# Editing a minibinder against the lipoprotein NlpE

The target is a putative NlpE lipoprotein from Gammaproteobacteria, annotated as involved in copper resistance. The binding site spans a face of β-strands, nearby loops and a helical stretch at the start of the chain.

Target sequence: MKAISRNTLVAAGLLLLTACASDPNPDTNFIRVTERFGGTLPCNDCQGIHTDLILKRSASTGAPAGFYLHETRIDAPGGERVNTSWGQWSHSDGKGSRQQDLYVLHPEVGEQRLYQSDADGKLQPLDARGNPVNNAEGDPVLLNRIASELAAATP

The starting binder has 69 residues, in two helices joined by a loop: NEIEIIIKIIKHIIEIIRILKRLIMLYEILYEYKNNEEDKEFYKYIKKEIKETKKDLSLKIKLYLELVQ

Every structure and binding outcome here comes from computation, and none from measurement. Each step edits the incumbent, the best binder so far, and edits carry forward only when they improve on it.

## 1. Arg22Lys and Tyr45Ile

Problem: In the binder's first helix, Arg22 hydrogen-bonds to target Thr84 and rests on Trp86. In its second, Tyr45 hydrogen-bonds to target Asp52 and rests on His70. True or false: Arg22Lys with Tyr45Ile weakens predicted binding.

Solution: False; predicted binding improves, and this becomes the incumbent. Lys22 keeps both of arginine's contacts, while Ile45 keeps only His70. The Asp52 bond seems dispensable, but neither edit can be credited alone.

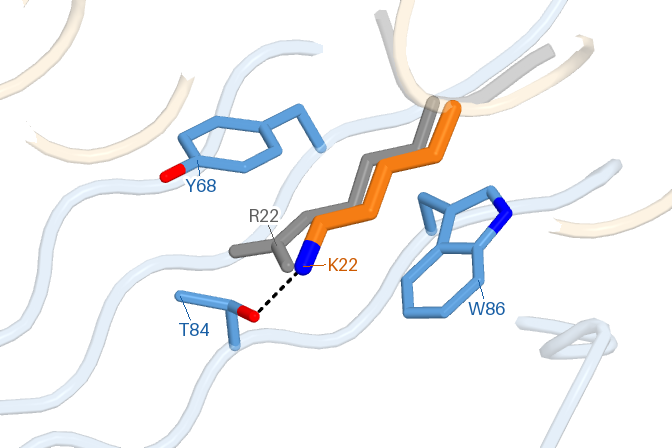
Arg22Lys beside target Tyr68, Thr84 and Trp86, with the old side chain gray, the new one orange and target residues blue. Here and below, any dashes link polar atoms that lie close in one sampled model; the discussion ignores those that don't recur across predictions.

## 2. Ile13Glu

Problem: First-helix Ile13 lies against target Gly13 and Leu16. What's the verdict on Ile13Glu?

Solution: Favorable: stronger predicted binding, and a new incumbent. Glu13 has no lasting target contact, but binder Glu28 gains a salt bridge to target Lys56, and binder Arg18 a backbone hydrogen bond to Trp86. Removing isoleucine may let the helix settle better.

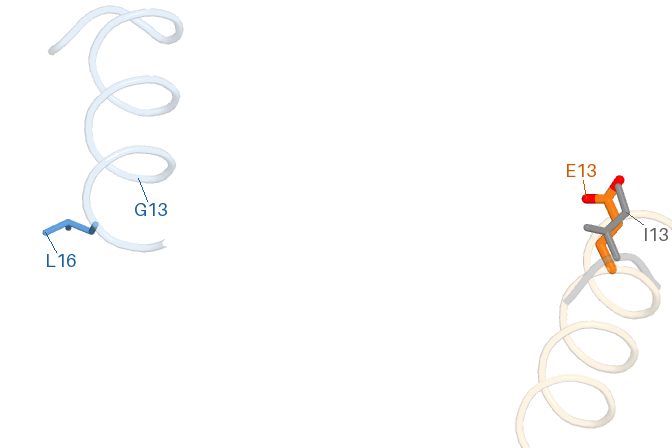
Ile13Glu with target Gly13 and Leu16.

## 3. Ile46Met

Problem: Second-helix Ile46 sits against target Tyr68. Might Ile46Met make this a weaker binder?

Solution: Yes, much weaker in the prediction, so the incumbent stays. Met46 still meets Tyr68, but binder Lys22 loses its bond to target Thr84, and binder Lys21 its salt bridge to Glu108. The longer, flexible chain may disturb how the helices sit.

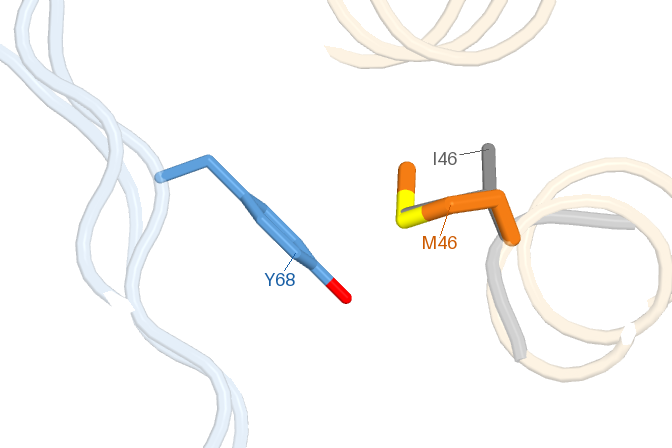
Ile46Met at target Tyr68, with the old binder laid onto the new pose.

## 4. Arg18Ser

Problem: First-helix Arg18 makes a backbone hydrogen bond with target Trp86 and leans on Val109. Would Arg18Ser strengthen the grip?

Solution: Yes, the modelled grip strengthens, and the edit is kept. Ser18 retains the backbone bond and adds another hydrogen bond to Trp86. A small hydroxyl probably fits this close approach better than a long arginine.

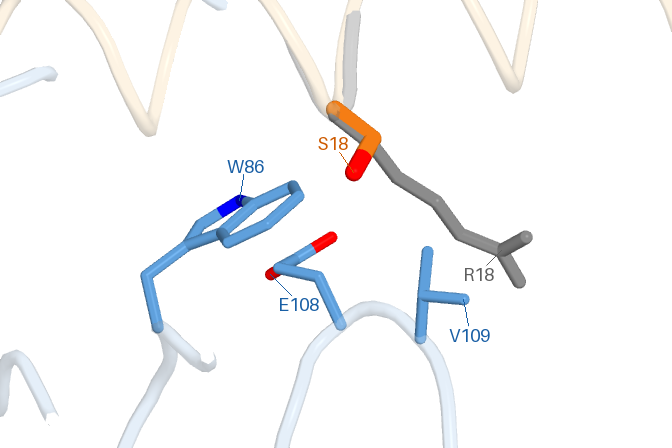
Arg18Ser near target Trp86, Glu108 and Val109, with the old binder laid onto the new pose.

## 5. Ile17Gln and Lys22Phe

Problem: First-helix Ile17 touches target Leu16, Leu17 and Cys20, while binder Lys22 bonds to Thr84 and rests on Trp86. True or false: Ile17Gln with Lys22Phe weakens predicted binding.

Solution: False; it is predicted to bind about as well, and the incumbent stays. Gln17 keeps only target Leu17. Phe22 gives up the hydrogen bond but covers target Tyr68, Thr84 and Trp86, so aromatic packing may offset the losses.

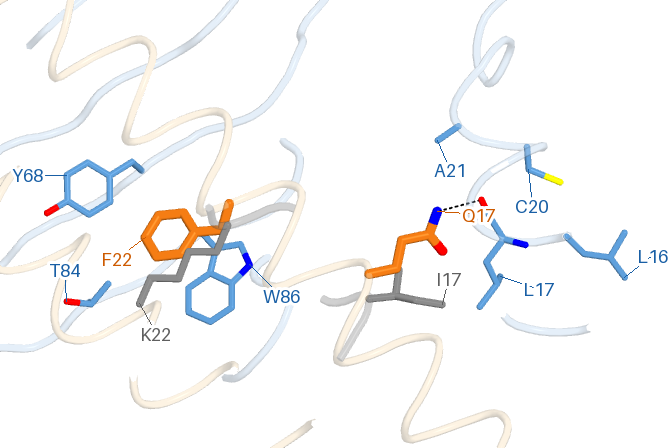
Lys22Phe and Ile17Gln with target Leu16, Leu17, Cys20, Tyr68, Thr84 and Trp86.

## 6. Ile17Leu and Lys21Leu

Problem: Binder Ile17 meets target Leu16, Leu17 and Cys20, and Lys21, a turn along, forms a salt bridge with target Glu108. What's the verdict on Ile17Leu with Lys21Leu?

Solution: Unfavorable: far weaker predicted binding, so both are dropped. Neither leucine holds a target contact. Losing hydrophobic packing and a charge pair together may explain it, though the bridge also vanishes in step 5 without a net cost.

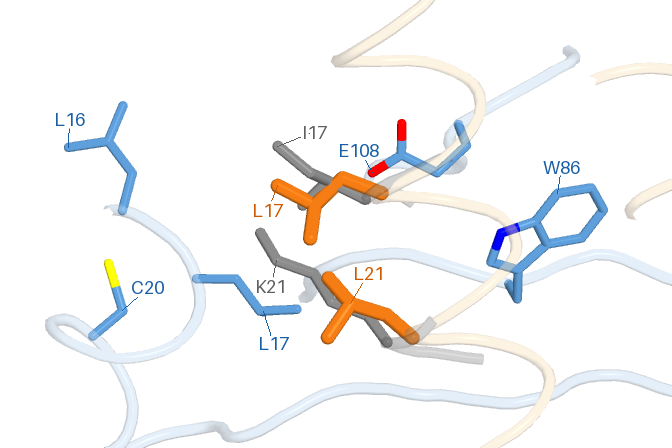
Ile17Leu and Lys21Leu with target Leu16, Leu17, Cys20, Trp86 and Glu108.

## 7. Tyr33His

Problem: Tyr33, late in the first helix, lies on target Leu150. Could Tyr33His make the binder weaker?

Solution: Yes, predicted binding falls sharply, and the incumbent stays. His33 only grazes target Arg36. Binder Glu32 also loses target Leu150, and binder Glu28 its bridge to Arg32. The smaller, more polar ring probably cannot hold the Leu150 loop in place.

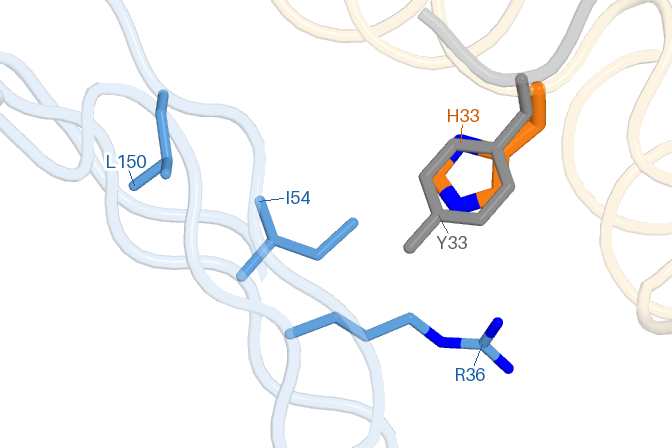
Tyr33His with target Arg36, Ile54 and Leu150.

## 8. Lys22Phe and Glu32Pro

Problem: Binder Lys22 contacts target Thr84 and Trp86. First-helix Glu32 hydrogen-bonds to target Thr34, pairs with Lys56, touches Leu150 and bonds backbone to backbone with Ala151. Would Lys22Phe with Glu32Pro tighten the grip?

Solution: No, the predicted grip is far weaker, and both are dropped. No reliable bound arrangement emerges, so new contacts cannot be read. Proline is the likelier cause, since it removes the carboxylate and disrupts helices, and Phe22 is tolerated in step 5. This pair cannot prove that.

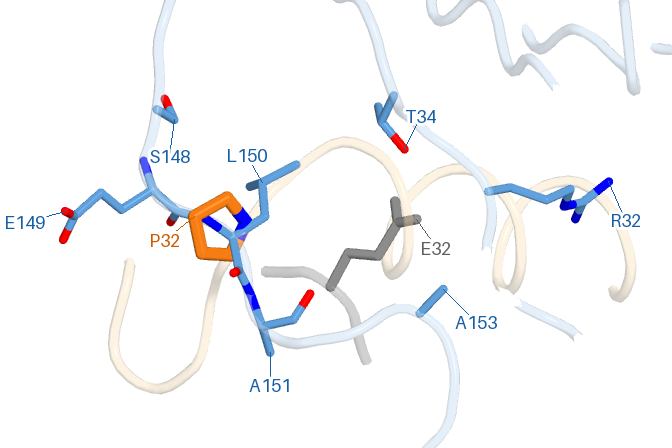
Glu32Pro laid onto the earlier design's pose, near target Arg32, Thr34, Leu150 and Ala151.

## 9. Glu32Ala

Problem: Binder Glu32 ties together target Thr34, Lys56, Leu150 and Ala151. True or false: Glu32Ala weakens predicted binding.

Solution: True, it is predicted to bind much less well, and the incumbent stays. Ala32 merely brushes target Thr34 and Glu149, and binder Tyr33 loses Leu150. Alanine suits helices, so the loss probably reflects the missing glutamate side chain and its polar bonds.

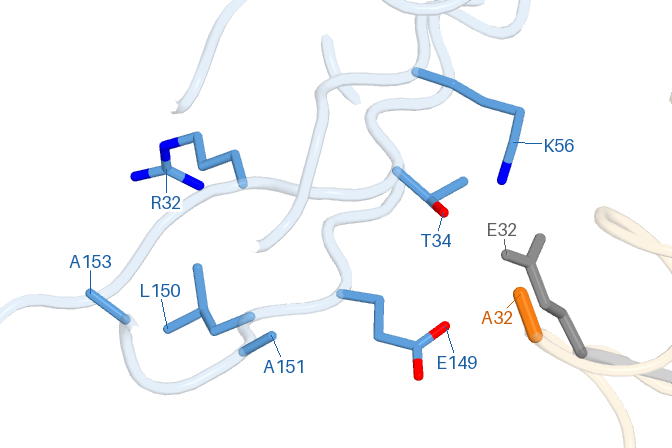
Glu32Ala with target Thr34, Lys56, Glu149, Leu150 and Ala151.

## 10. Ile46Leu

Problem: Binder Ile46 rests on the ring of target Tyr68. What's the verdict on Ile46Leu?

Solution: Unfavorable: much weaker computed binding, so it is dropped. Leu46 hardly reaches Tyr68, the binder shifts, and its bonds to target Thr84 and Arg32 break. With methionine also costly, isoleucine's β-branched shape seems to matter beyond hydrophobicity.

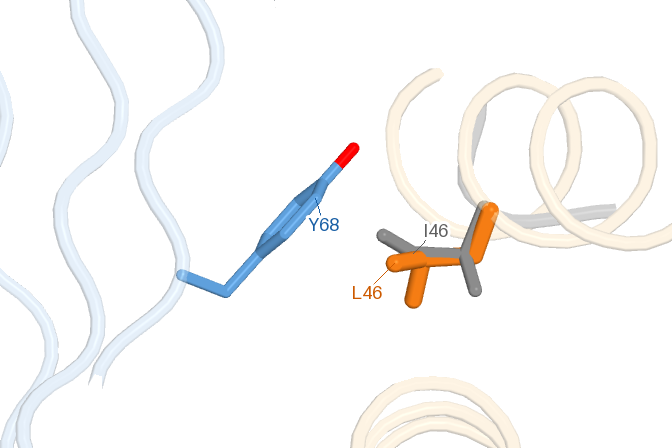
Ile46Leu at target Tyr68.

## 11. Lys22Met

Problem: Binder Lys22 offers its amine to target Thr84 and lies along Trp86. Might Lys22Met make a weaker binder?

Solution: Yes, far weaker in the model, and the incumbent stays. Met22 touches both residues but makes no hydrogen bond. Unlike phenylalanine in step 5, it adds no packing on target Tyr68, so the lost bond may go uncompensated.

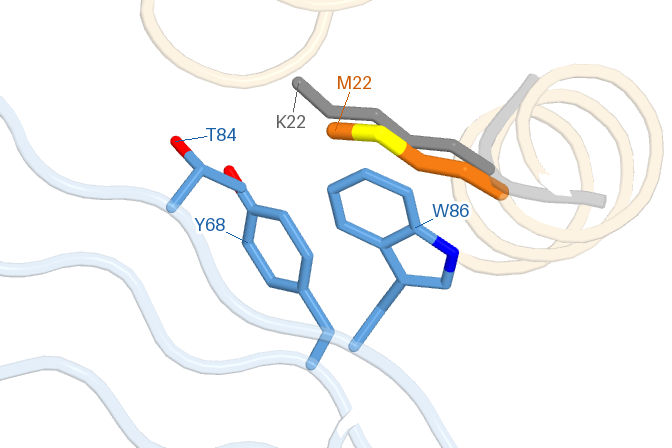
Lys22Met with target Tyr68, Thr84 and Trp86.

## 12. Asn36Ser and Glu49Asp

Problem: Asn36, in the binder's loop, hydrogen-bonds to the backbone of target Glu149. Second-helix Glu49 touches target Thr84. Would Asn36Ser with Glu49Asp strengthen the grip?

Solution: Yes, predicted binding strengthens, giving a new incumbent. Ser36 only skims target Ser148 and Glu149, while Asp49 hydrogen-bonds to target Tyr68. The shorter acid may be well placed for the tyrosine hydroxyl, but the two edits' effects cannot be separated.

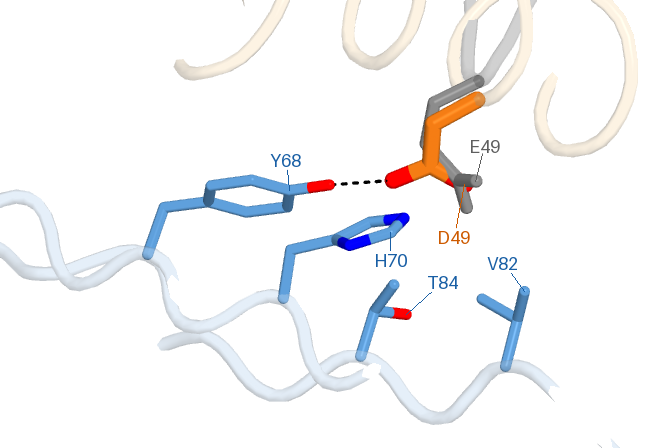
Glu49Asp with target Tyr68, His70, Val82 and Thr84.

## 13. Ser18Asp

Problem: Binder Ser18 hydrogen-bonds to target Trp86 and sits against Glu108. True or false: Ser18Asp weakens predicted binding.

Solution: True, it is expected to bind less well, and is dropped. Asp18 keeps only the backbone bond to Trp86 and puts a negative charge beside target Glu108, whose bridge to binder Lys21 is lost. Repulsion is the likely reason.

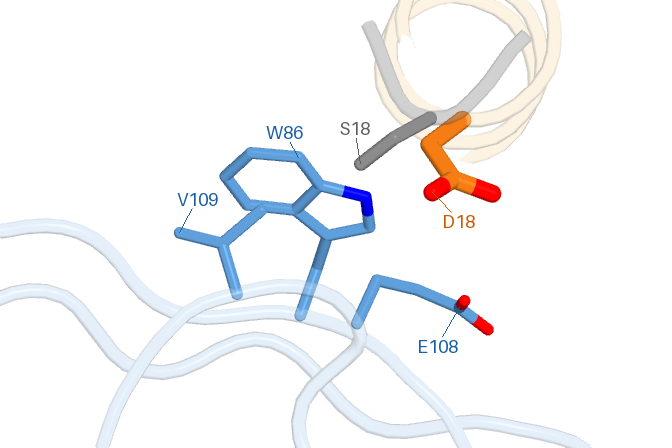
Ser18Asp with target Trp86, Glu108 and Val109.

## 14. Glu13Asp and Leu20Phe

Problem: In the first helix, Glu13 grazes target Leu9, Val10 and Gly13, and Leu20 grazes target Leu17. What's the verdict on Glu13Asp with Leu20Phe?

Solution: Indifferent: no real change in predicted binding, so the incumbent stays. Asp13 settles against target Gly13, and Phe20 finds no consistent partner. Both positions appear peripheral.

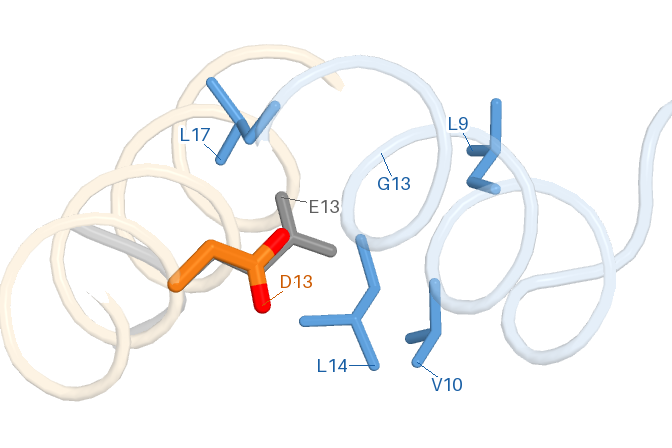
Glu13Asp with target Leu9, Val10, Gly13, Leu14 and Leu17.

## 15. Glu13Tyr

Problem: Binder Glu13 lightly meets target Leu9, Val10 and Gly13. Could Glu13Tyr make the binder weaker?

Solution: Not weaker, just about equivalent in the prediction, and it is not kept. Tyr13 makes no lasting target contact, which suggests the ring finds no pocket here.

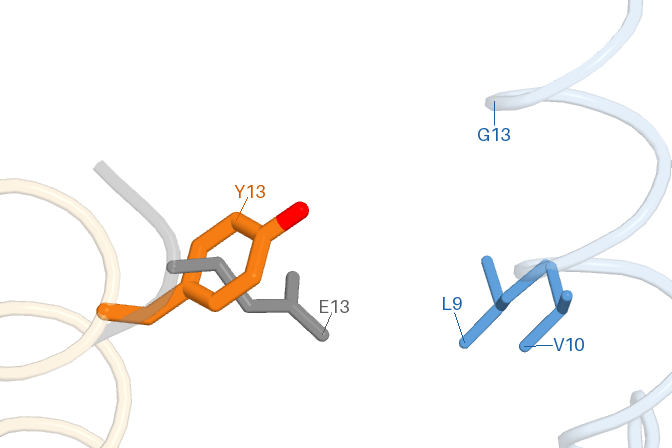
Glu13Tyr with target Leu9, Val10 and Gly13.

## 16. Ser36Thr

Problem: Ser36, in the binder's loop, skims target Ser148 and Glu149. Would Ser36Thr strengthen the grip?

Solution: No, predicted binding stays roughly where it was, as does the incumbent. Thr36 brushes target Glu149 and Leu150, and its extra methyl probably buries too little to matter.

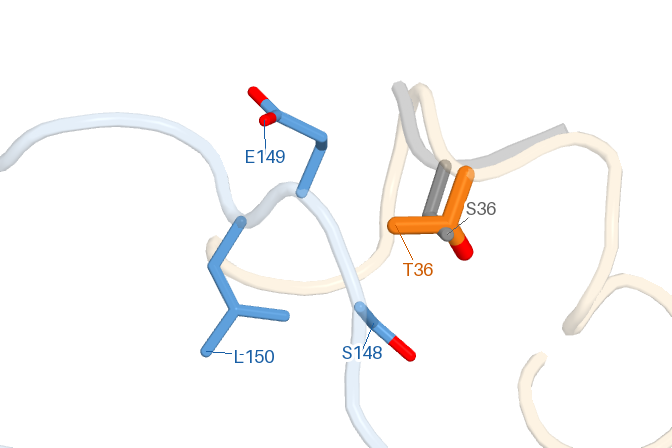
Ser36Thr with target Ser148, Glu149 and Leu150.

## 17. Val68Leu

Problem: Val68, at the end of the second helix, touches target Val10. True or false: Val68Leu weakens predicted binding.

Solution: False; modelled binding is much the same, and the incumbent stays. Leu68 loses steady contact with the target, so this hydrophobic touch seems to contribute little.

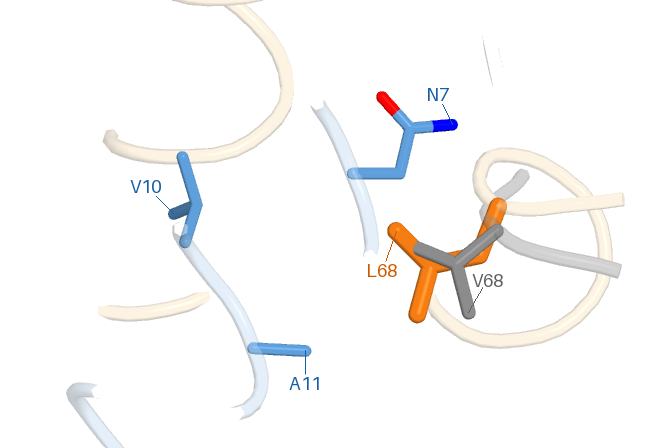
Val68Leu with target Asn7, Val10 and Ala11.

## 18. Ile9Phe

Problem: First-helix Ile9 has no stable target contact in the incumbent. What's the verdict on Ile9Phe?

Solution: Indifferent: predicted binding hardly moves, and the edit is not kept. Phe9 does reach target Leu9 and Gly13, but that patch may be too exposed to reward a larger ring.

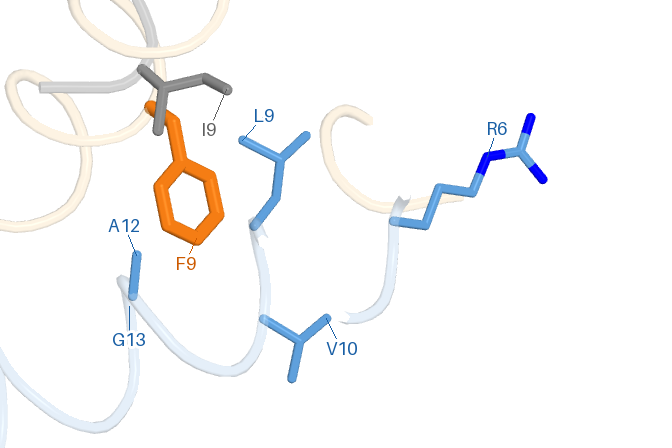
Ile9Phe with target Arg6, Leu9, Val10, Ala12 and Gly13.

## 19. Glu13Ala

Problem: Binder Glu13 sits at the fringe of target Leu9, Val10 and Gly13. Might Glu13Ala make a weaker binder?

Solution: Not weaker, just comparable in the model, so the incumbent stays. Ala13 only grazes target Leu17. Since alanine and tyrosine both match glutamate, the gain in step 2 probably owes more to removing isoleucine than to adding charge.

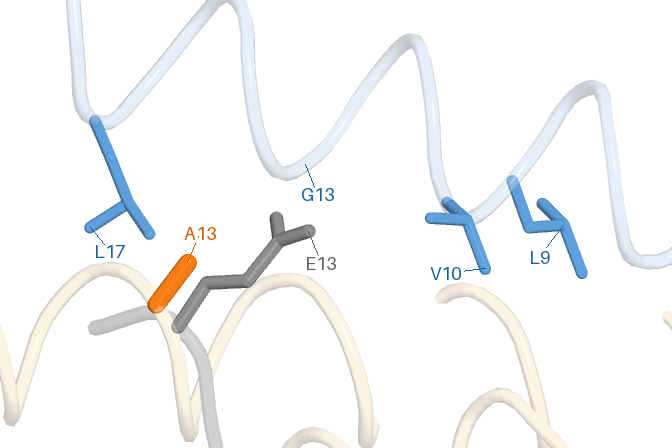
Glu13Ala with target Leu9, Val10, Gly13 and Leu17.

## The best design and what the target wants

The best design comes from step 12 and is predicted to bind far better than the start. It carries Ile13Glu, Arg18Ser, Arg22Lys, Asn36Ser, Tyr45Ile and Glu49Asp.

Final sequence: NEIEIIIKIIKHEIEIISILKKLIMLYEILYEYKNSEEDKEFYKIIKKDIKETKKDLSLKIKLYLELVQ

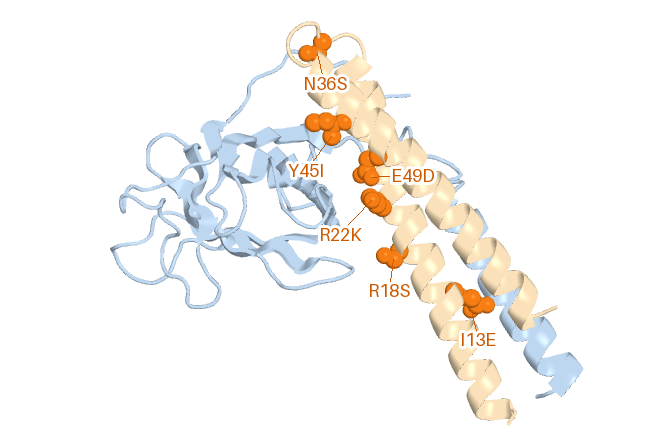
The final complex, with the target pale blue, the binder pale orange and side chains that differ from the start as orange spheres.

The predictions favor a close fit to the target's strands and neighboring loops. Binder Ile46 supplies β-branched packing on target Tyr68, Glu32 a carboxylate for Thr34 and Lys56, and Tyr33 a large ring for Leu150. Position 18 favors a small, neutral hydrogen-bonding side chain by target Trp86. Position 22 favors lysine for target Thr84, with phenylalanine a possible substitute.

Binder Ile45 and Asp49 arrive in favorable pairs, so their separate worth is unknown. Binder Met25, Leu26, Ile29 and Phe42 add hydrophobic packing, and Glu28 and Asp39 pair with target Arg32 and Arg36, though none of these is edited.

The predictions disfavor leucine or methionine at binder position 46, alanine or proline at 32, histidine at 33, methionine at 22, aspartate at 18, isoleucine at 13, and leucines at 17 and 21 together. Otherwise, binder positions 9, 13, 20, 36 and 68 tolerate the edits tried, with little predicted gain.